Biochemist: The target is a Streptomyces lectin, or possibly one domain of it: MSSTVCTPWFFPGRLGAGRMLGVGEYLTSPSGRNTLVMQTDGNLVAYVPGRPVWASGTRIPGTVLWMQGDGNLVLVAPGNRPIWATGTSGPGAYLQMQNDANVVIYRNGTPLWASNTAGR

The starting design is a 93-residue minibinder: QLDDADSNSEIFARFDRVNGRPAVKVLRADGTLEVVPLEDFDLQAYAARRARFRELVRSGRNIALLRRLRRRLERQDPEFAREFEEEFREQLQ

How does it sit?

Structural biologist: Every structure and binding effect here is a model's prediction, presumably a reasonable guess but not a measurement. On the binder's first strand, F15 forms a backbone hydrogen bond with target G18. Its first helix lies over target M20, V64, W66 and V76 and extends arginines to target E25. From its third helix, E86 and E87 form salt bridges with target R19.

Biochemist: Binder F15 also packs against target W66, Q68 and G69. Would F15→W be preferred over the starting design?

Structural biologist: Yes, it is predicted to bind far better and becomes the best design so far. W15 keeps those contacts and adds packing on target G18 and D70, while binder V24 now meets target W66. The broader ring probably covers more of the surface left open by the glycines.

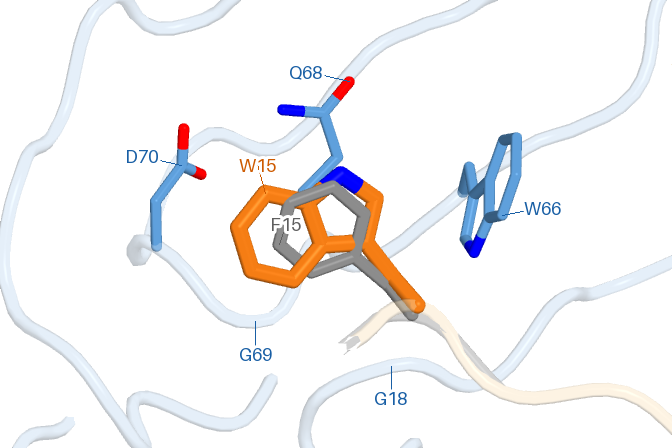
F15→W beside target G18, W66, Q68, G69 and D70, with the old side chain gray, the new one orange and target residues blue. Only one of the repeated predictions is pictured each time, with dashes for its possible hydrogen bonds; some don't hold up in repeat predictions, and the text doesn't count them.

Biochemist: Binder Y46, in the first helix, rests on target M20, and E79, in the third, has no steady contact. Is Y46→W with E79→F a gain, a loss or neutral?

Structural biologist: A large predicted loss. W46 still meets M20 and F79 finds no partner, but binder V24, R50 and E86 each lose an interaction. The larger ring may shift the fit, though either replacement could be responsible.

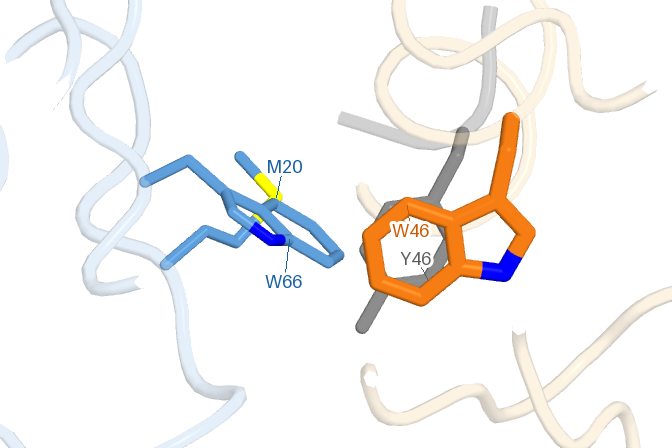
Y46→W with target M20 and W66.

Biochemist: Binder W15 spans target G18, W66 and Q68 through D70, while loop residue N62 has no steady contact. Does W15→Y with N62→T reduce affinity?

Structural biologist: Yes, predicted affinity falls sharply. Y15 retains only packing on target G69, losing even the backbone bond, and T62 makes no lasting contact. Tyrosine probably fits this patch poorly, although its effect isn't isolated.

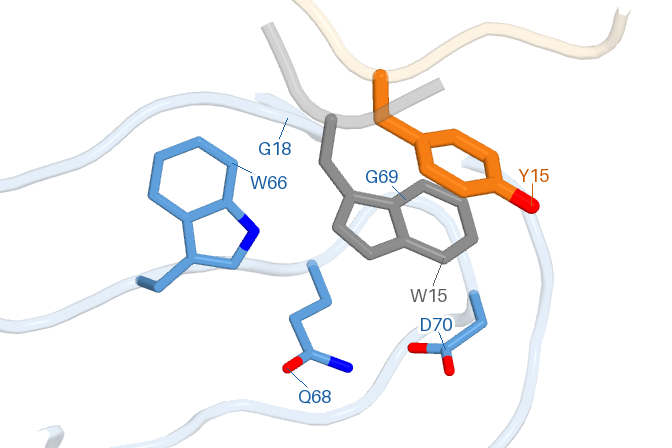
W15→Y with target G18, W66, Q68, G69 and D70.

Biochemist: Take W15→S on that same patch, with E86→M at the binder's salt bridge to target R19. Does this candidate gain or lose affinity?

Structural biologist: It loses a great deal in the model. S15 keeps target G18 and W66 and hydrogen-bonds to G69's backbone, but gives up Q68 and D70, and binder V24 leaves W66. M86 trades the bridge for target W9 and F10. I suspect the missing ring, though the pair leaves that uncertain.

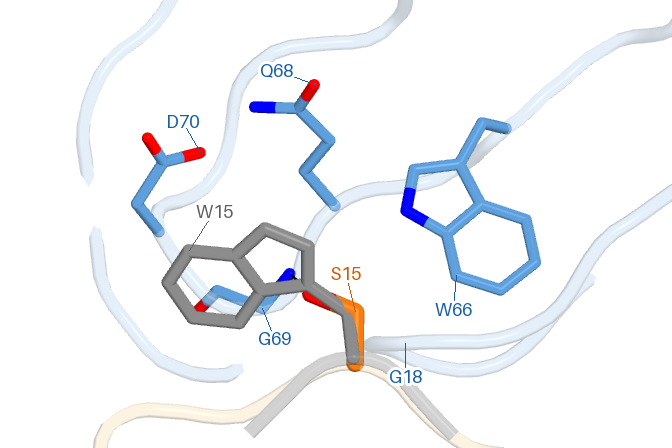
W15→S with target G18, W66, Q68, G69 and D70.

Biochemist: In what direction, if any, would E86→I alone move binding, given that glutamate's bridge to target R19?

Structural biologist: Predicted binding stays about put, so we keep E86. I86 packs on target W9, F10 and R19, and binder R14 gains a hydrogen bond to target A17's backbone. Nonpolar contact plausibly makes up for the lost charge pair.

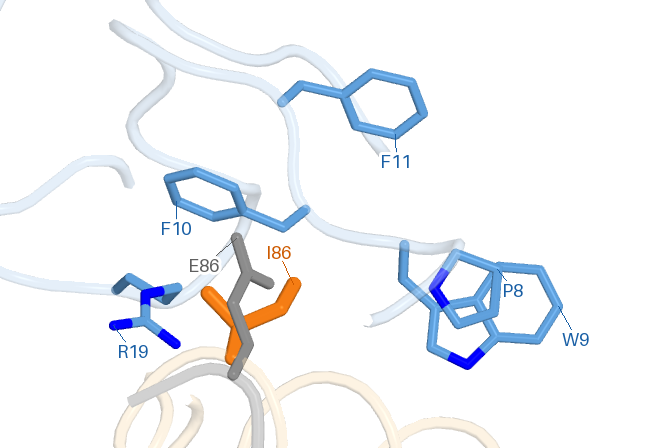
E86→I with target P8, W9, F10, F11 and R19.

Biochemist: Binder V24, on the second strand, touches target W66. Any benefit from V24→I?

Structural biologist: None; it is a predicted liability. I24 still packs on W66, so the contacts don't explain the drop. There may be little room for an extra carbon.

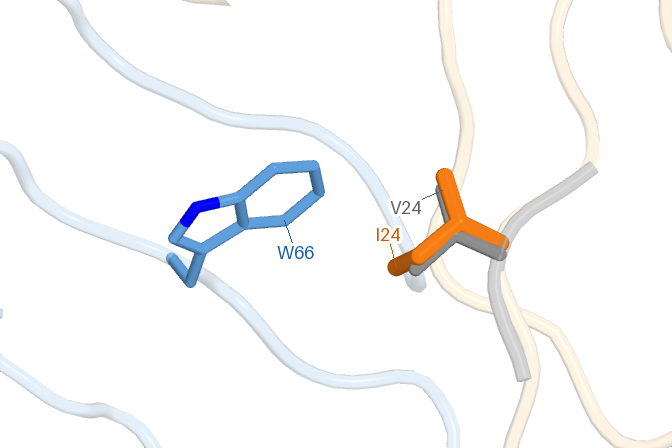
V24→I with target W66.

Biochemist: In the binder's third helix, E83 grazes target R19 and E86 pairs with it. Would E83→K with E86→V be preferred over the best design so far?

Structural biologist: No, the best design so far is predicted to bind far better. Neither new residue holds a contact, and binder R14 now lies against the like-charged R19. Removing two acids and adding a base probably makes this region less welcoming to the target's arginine.

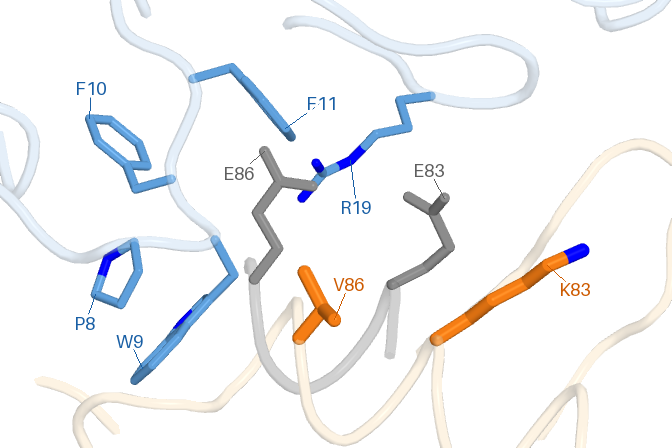
E83→K and E86→V with target P8, W9, F10, F11 and R19.

Biochemist: Back to binder V24, against target W66. How would you label V24→W?

Structural biologist: As a large predicted loss. The model cannot place this candidate confidently, so there are no new contacts to read. As with isoleucine, crowding is a plausible cause.

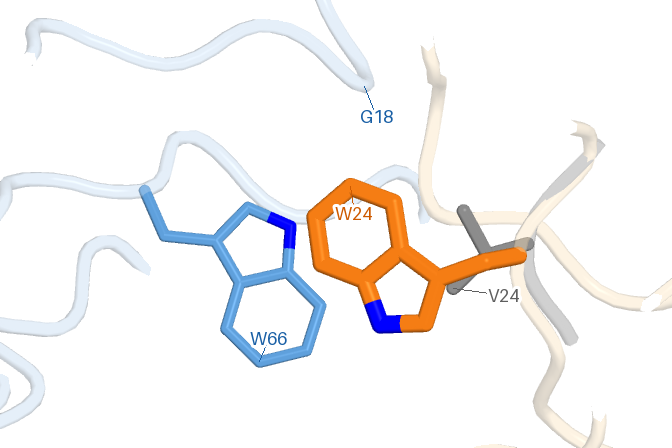
V24→W with target G18 and W66.

Biochemist: Does Y46→D, at the binder ring resting on target M20, reduce affinity?

Structural biologist: Yes, the predicted reduction is large, and no reliable docking emerges. A short, charged side chain is presumably a poor substitute for a ring against methionine.

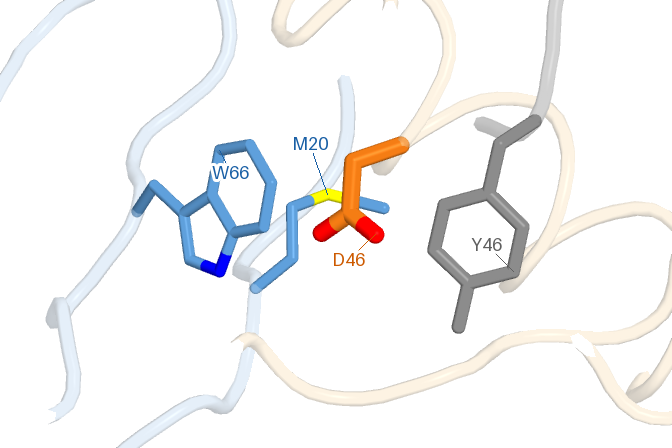
Y46→D laid onto the earlier design's pose, with target M20 and W66.

Biochemist: Binder R50, in the first helix, packs on target M20, hydrogen-bonds to its backbone and forms a salt bridge with E25. Does R50→L gain or lose affinity?

Structural biologist: It loses predicted affinity. L50 holds none of those contacts. Binder L43, R54 and R58 pick up target M20, W9 and T7 respectively, apparently without compensating. The site seems to need arginine's reach and polar tip.

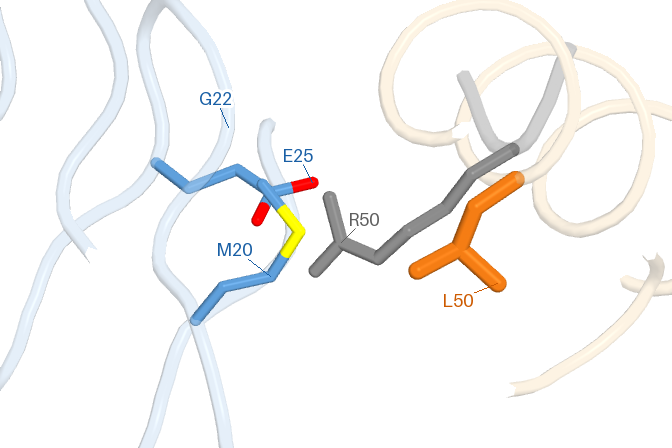
R50→L with target M20, G22 and E25.

Biochemist: Binder V24 meets target W66, and R54, in the first helix, pairs with target E25. Which way would V24→P with R54→H move binding?

Structural biologist: Steeply downward in the prediction, with the pose left uncertain. Proline could disrupt the strand, and histidine is shorter than arginine and mostly uncharged. Their effects can't be separated.

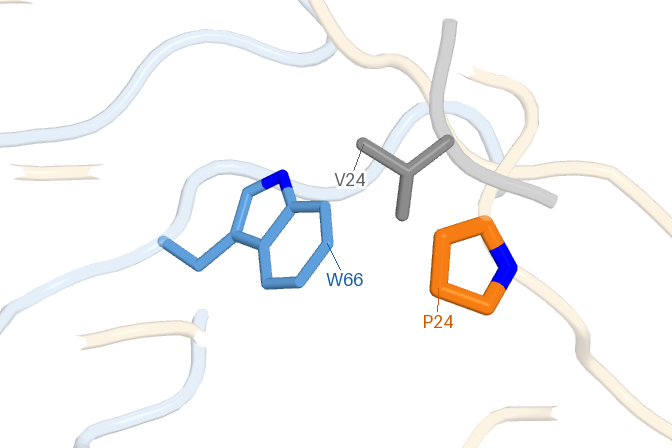
V24→P with target W66.

Biochemist: Any benefit from E86→L, in place of the binder's bridge to target R19?

Structural biologist: No real benefit or harm is predicted, so E86 stays. L86 packs on target W9 and F10, apparently another even trade of a charge pair for nonpolar contact.

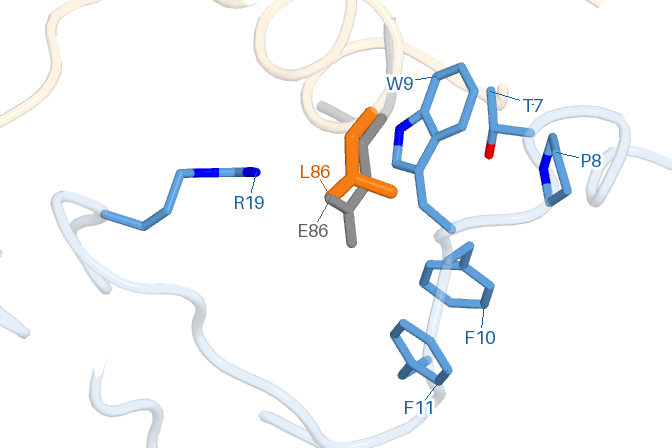
E86→L with target T7, P8, W9, F10, F11 and R19.

Biochemist: Binder L33, on the third strand, has no steady contact, and E83 only brushes target R19. Would L33→I with E83→D be preferred?

Structural biologist: Yes, it is predicted to bind better, and both replacements enter the best design so far. D83 packs against R19, while I33 stays off the target. The shorter acid may sit better beside the arginine, but I33 could also help through the binder's fold.

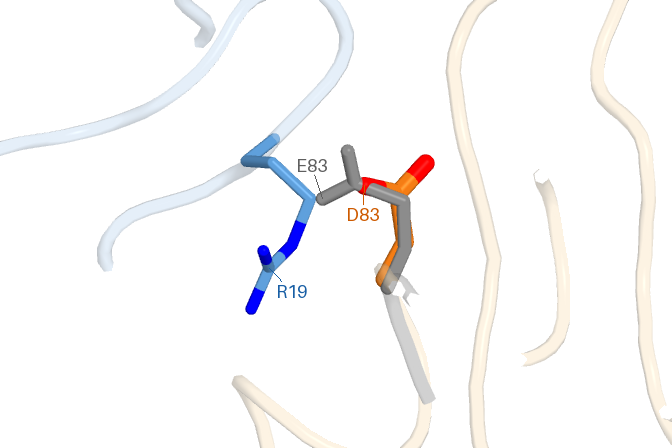
E83→D with target R19.

Biochemist: Binder L43, in the first helix, packs on target M20, V64, W66 and V76. Is L43→A a gain, a loss or neutral?

Structural biologist: A predicted gain, making this the best design so far. A43 only skims M20, V64 and W66, and binder A47 leaves M20. Binder L38 and E39 take over from F41 in backbone hydrogen bonding with target N80. Perhaps the smaller side chain lets that loop settle more favorably, outweighing the lost packing.

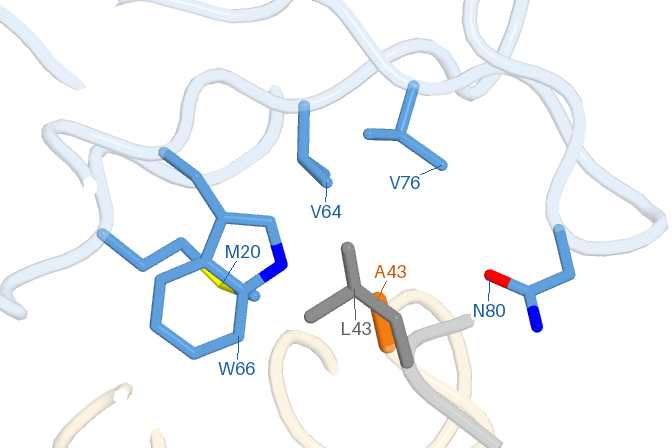
L43→A with target M20, V64, W66, V76 and N80.

Biochemist: Binder R17, on the first strand, pairs with target D70, while F88, in the third helix, has no steady contact. Does R17→E with F88→Y reduce affinity?

Structural biologist: No, predicted affinity is about unchanged, and neither is carried forward. The bridge disappears, neither new residue engages the target, and binder R50 stops packing on target M20. The bridge may contribute little, unless Y88 masks its loss.

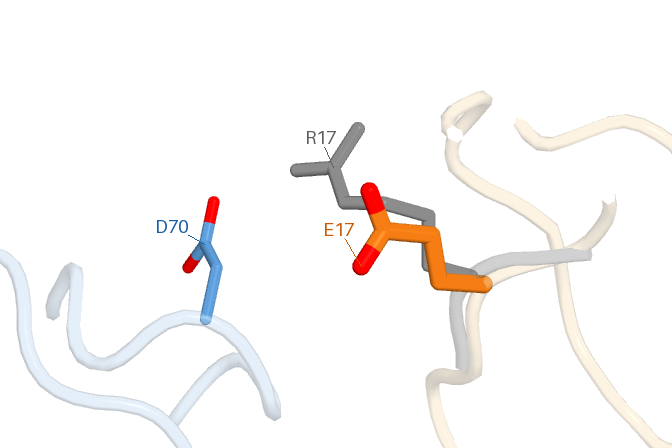
R17→E with target D70.

Biochemist: Binder V36, on the third strand, has no steady contact, and E86 still pairs with target R19. Does V36→I with E86→I gain or lose affinity?

Structural biologist: Neither; computed affinity is roughly conserved, and the best design so far stands. I36 stays off the target and I86 meets target W9. Binder D83 regains packing on R19, while R50 loses its packing on target M20. These changes seem to balance.

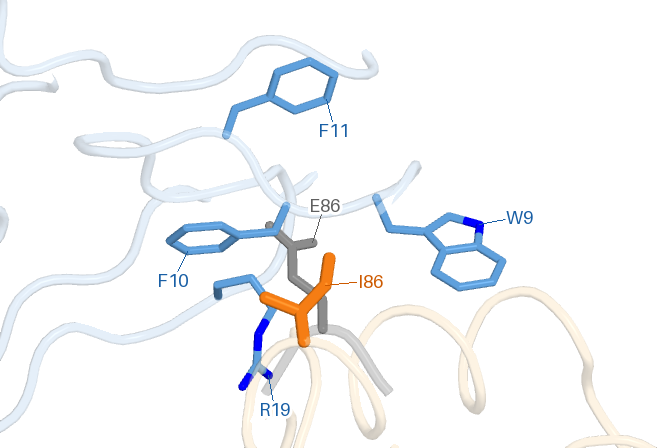
E86→I with target W9, F10, F11 and R19.

Biochemist: Binder E87, in the third helix, also forms a salt bridge with target R19. In what direction would E87→N move binding?

Structural biologist: Downward, the model predicts. N87 still hydrogen-bonds to R19, but a shorter, neutral amide probably holds it less well than a carboxylate does.

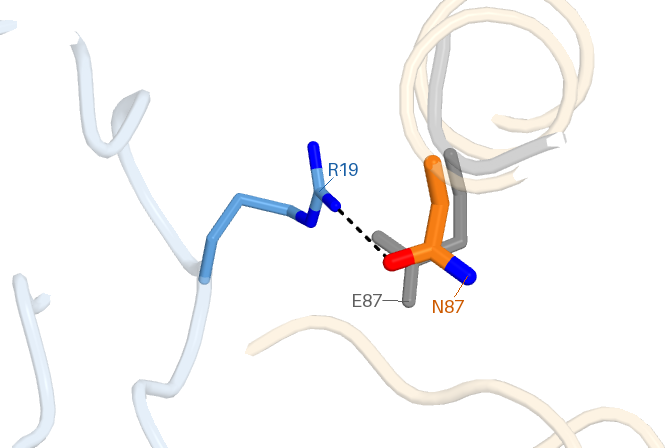
E87→N with target R19.

Biochemist: Which design comes out best overall?

Structural biologist: The one carrying F15→W, L33→I, L43→A and E83→D. It has a confidently modelled interface and is predicted to bind far better than the start.

Its sequence is: QLDDADSNSEIFARWDRVNGRPAVKVLRADGTIEVVPLEDFDAQAYAARRARFRELVRSGRNIALLRRLRRRLERQDPEFARDFEEEFREQLQ

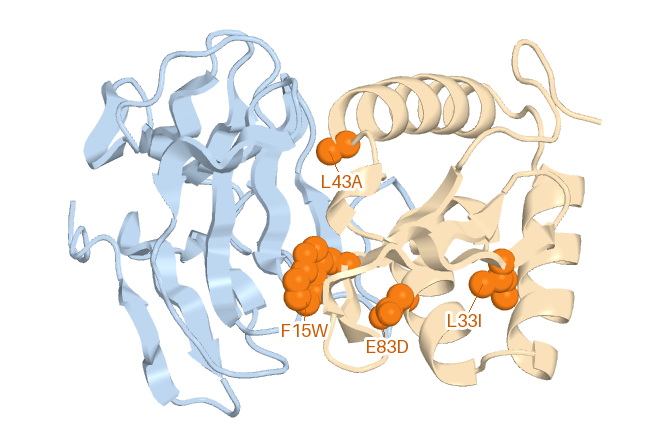
The final complex, target pale blue and binder pale orange, with side chains that differ from the start as orange spheres.

Biochemist: What does this target want from a binder?

Structural biologist: The predictions favor tryptophan at binder position 15, bonded through its backbone to target G18 and spread over W66 and Q68 through D70. They favor compact residues nearby, with valine at 24 against W66 and alanine at 43, along with a loop that offers its backbone to target N80. Binder Y46 covers target M20, and R50 reaches both M20 and E25, joined at E25 by R54, whose own contribution isn't isolated.

Facing target R19, they favor an acidic third helix, particularly glutamate at 87. Aspartate at 83 is supported only together with I33. Position 86 accepts glutamate, or isoleucine or leucine against target W9 and F10.

They disfavor more bulk at 24, aspartate at 46, leucine at 50 and asparagine at 87. Paired replacements also warn, less directly, against giving up W15, enlarging Y46, putting proline at 24 or making the surface facing R19 more positive.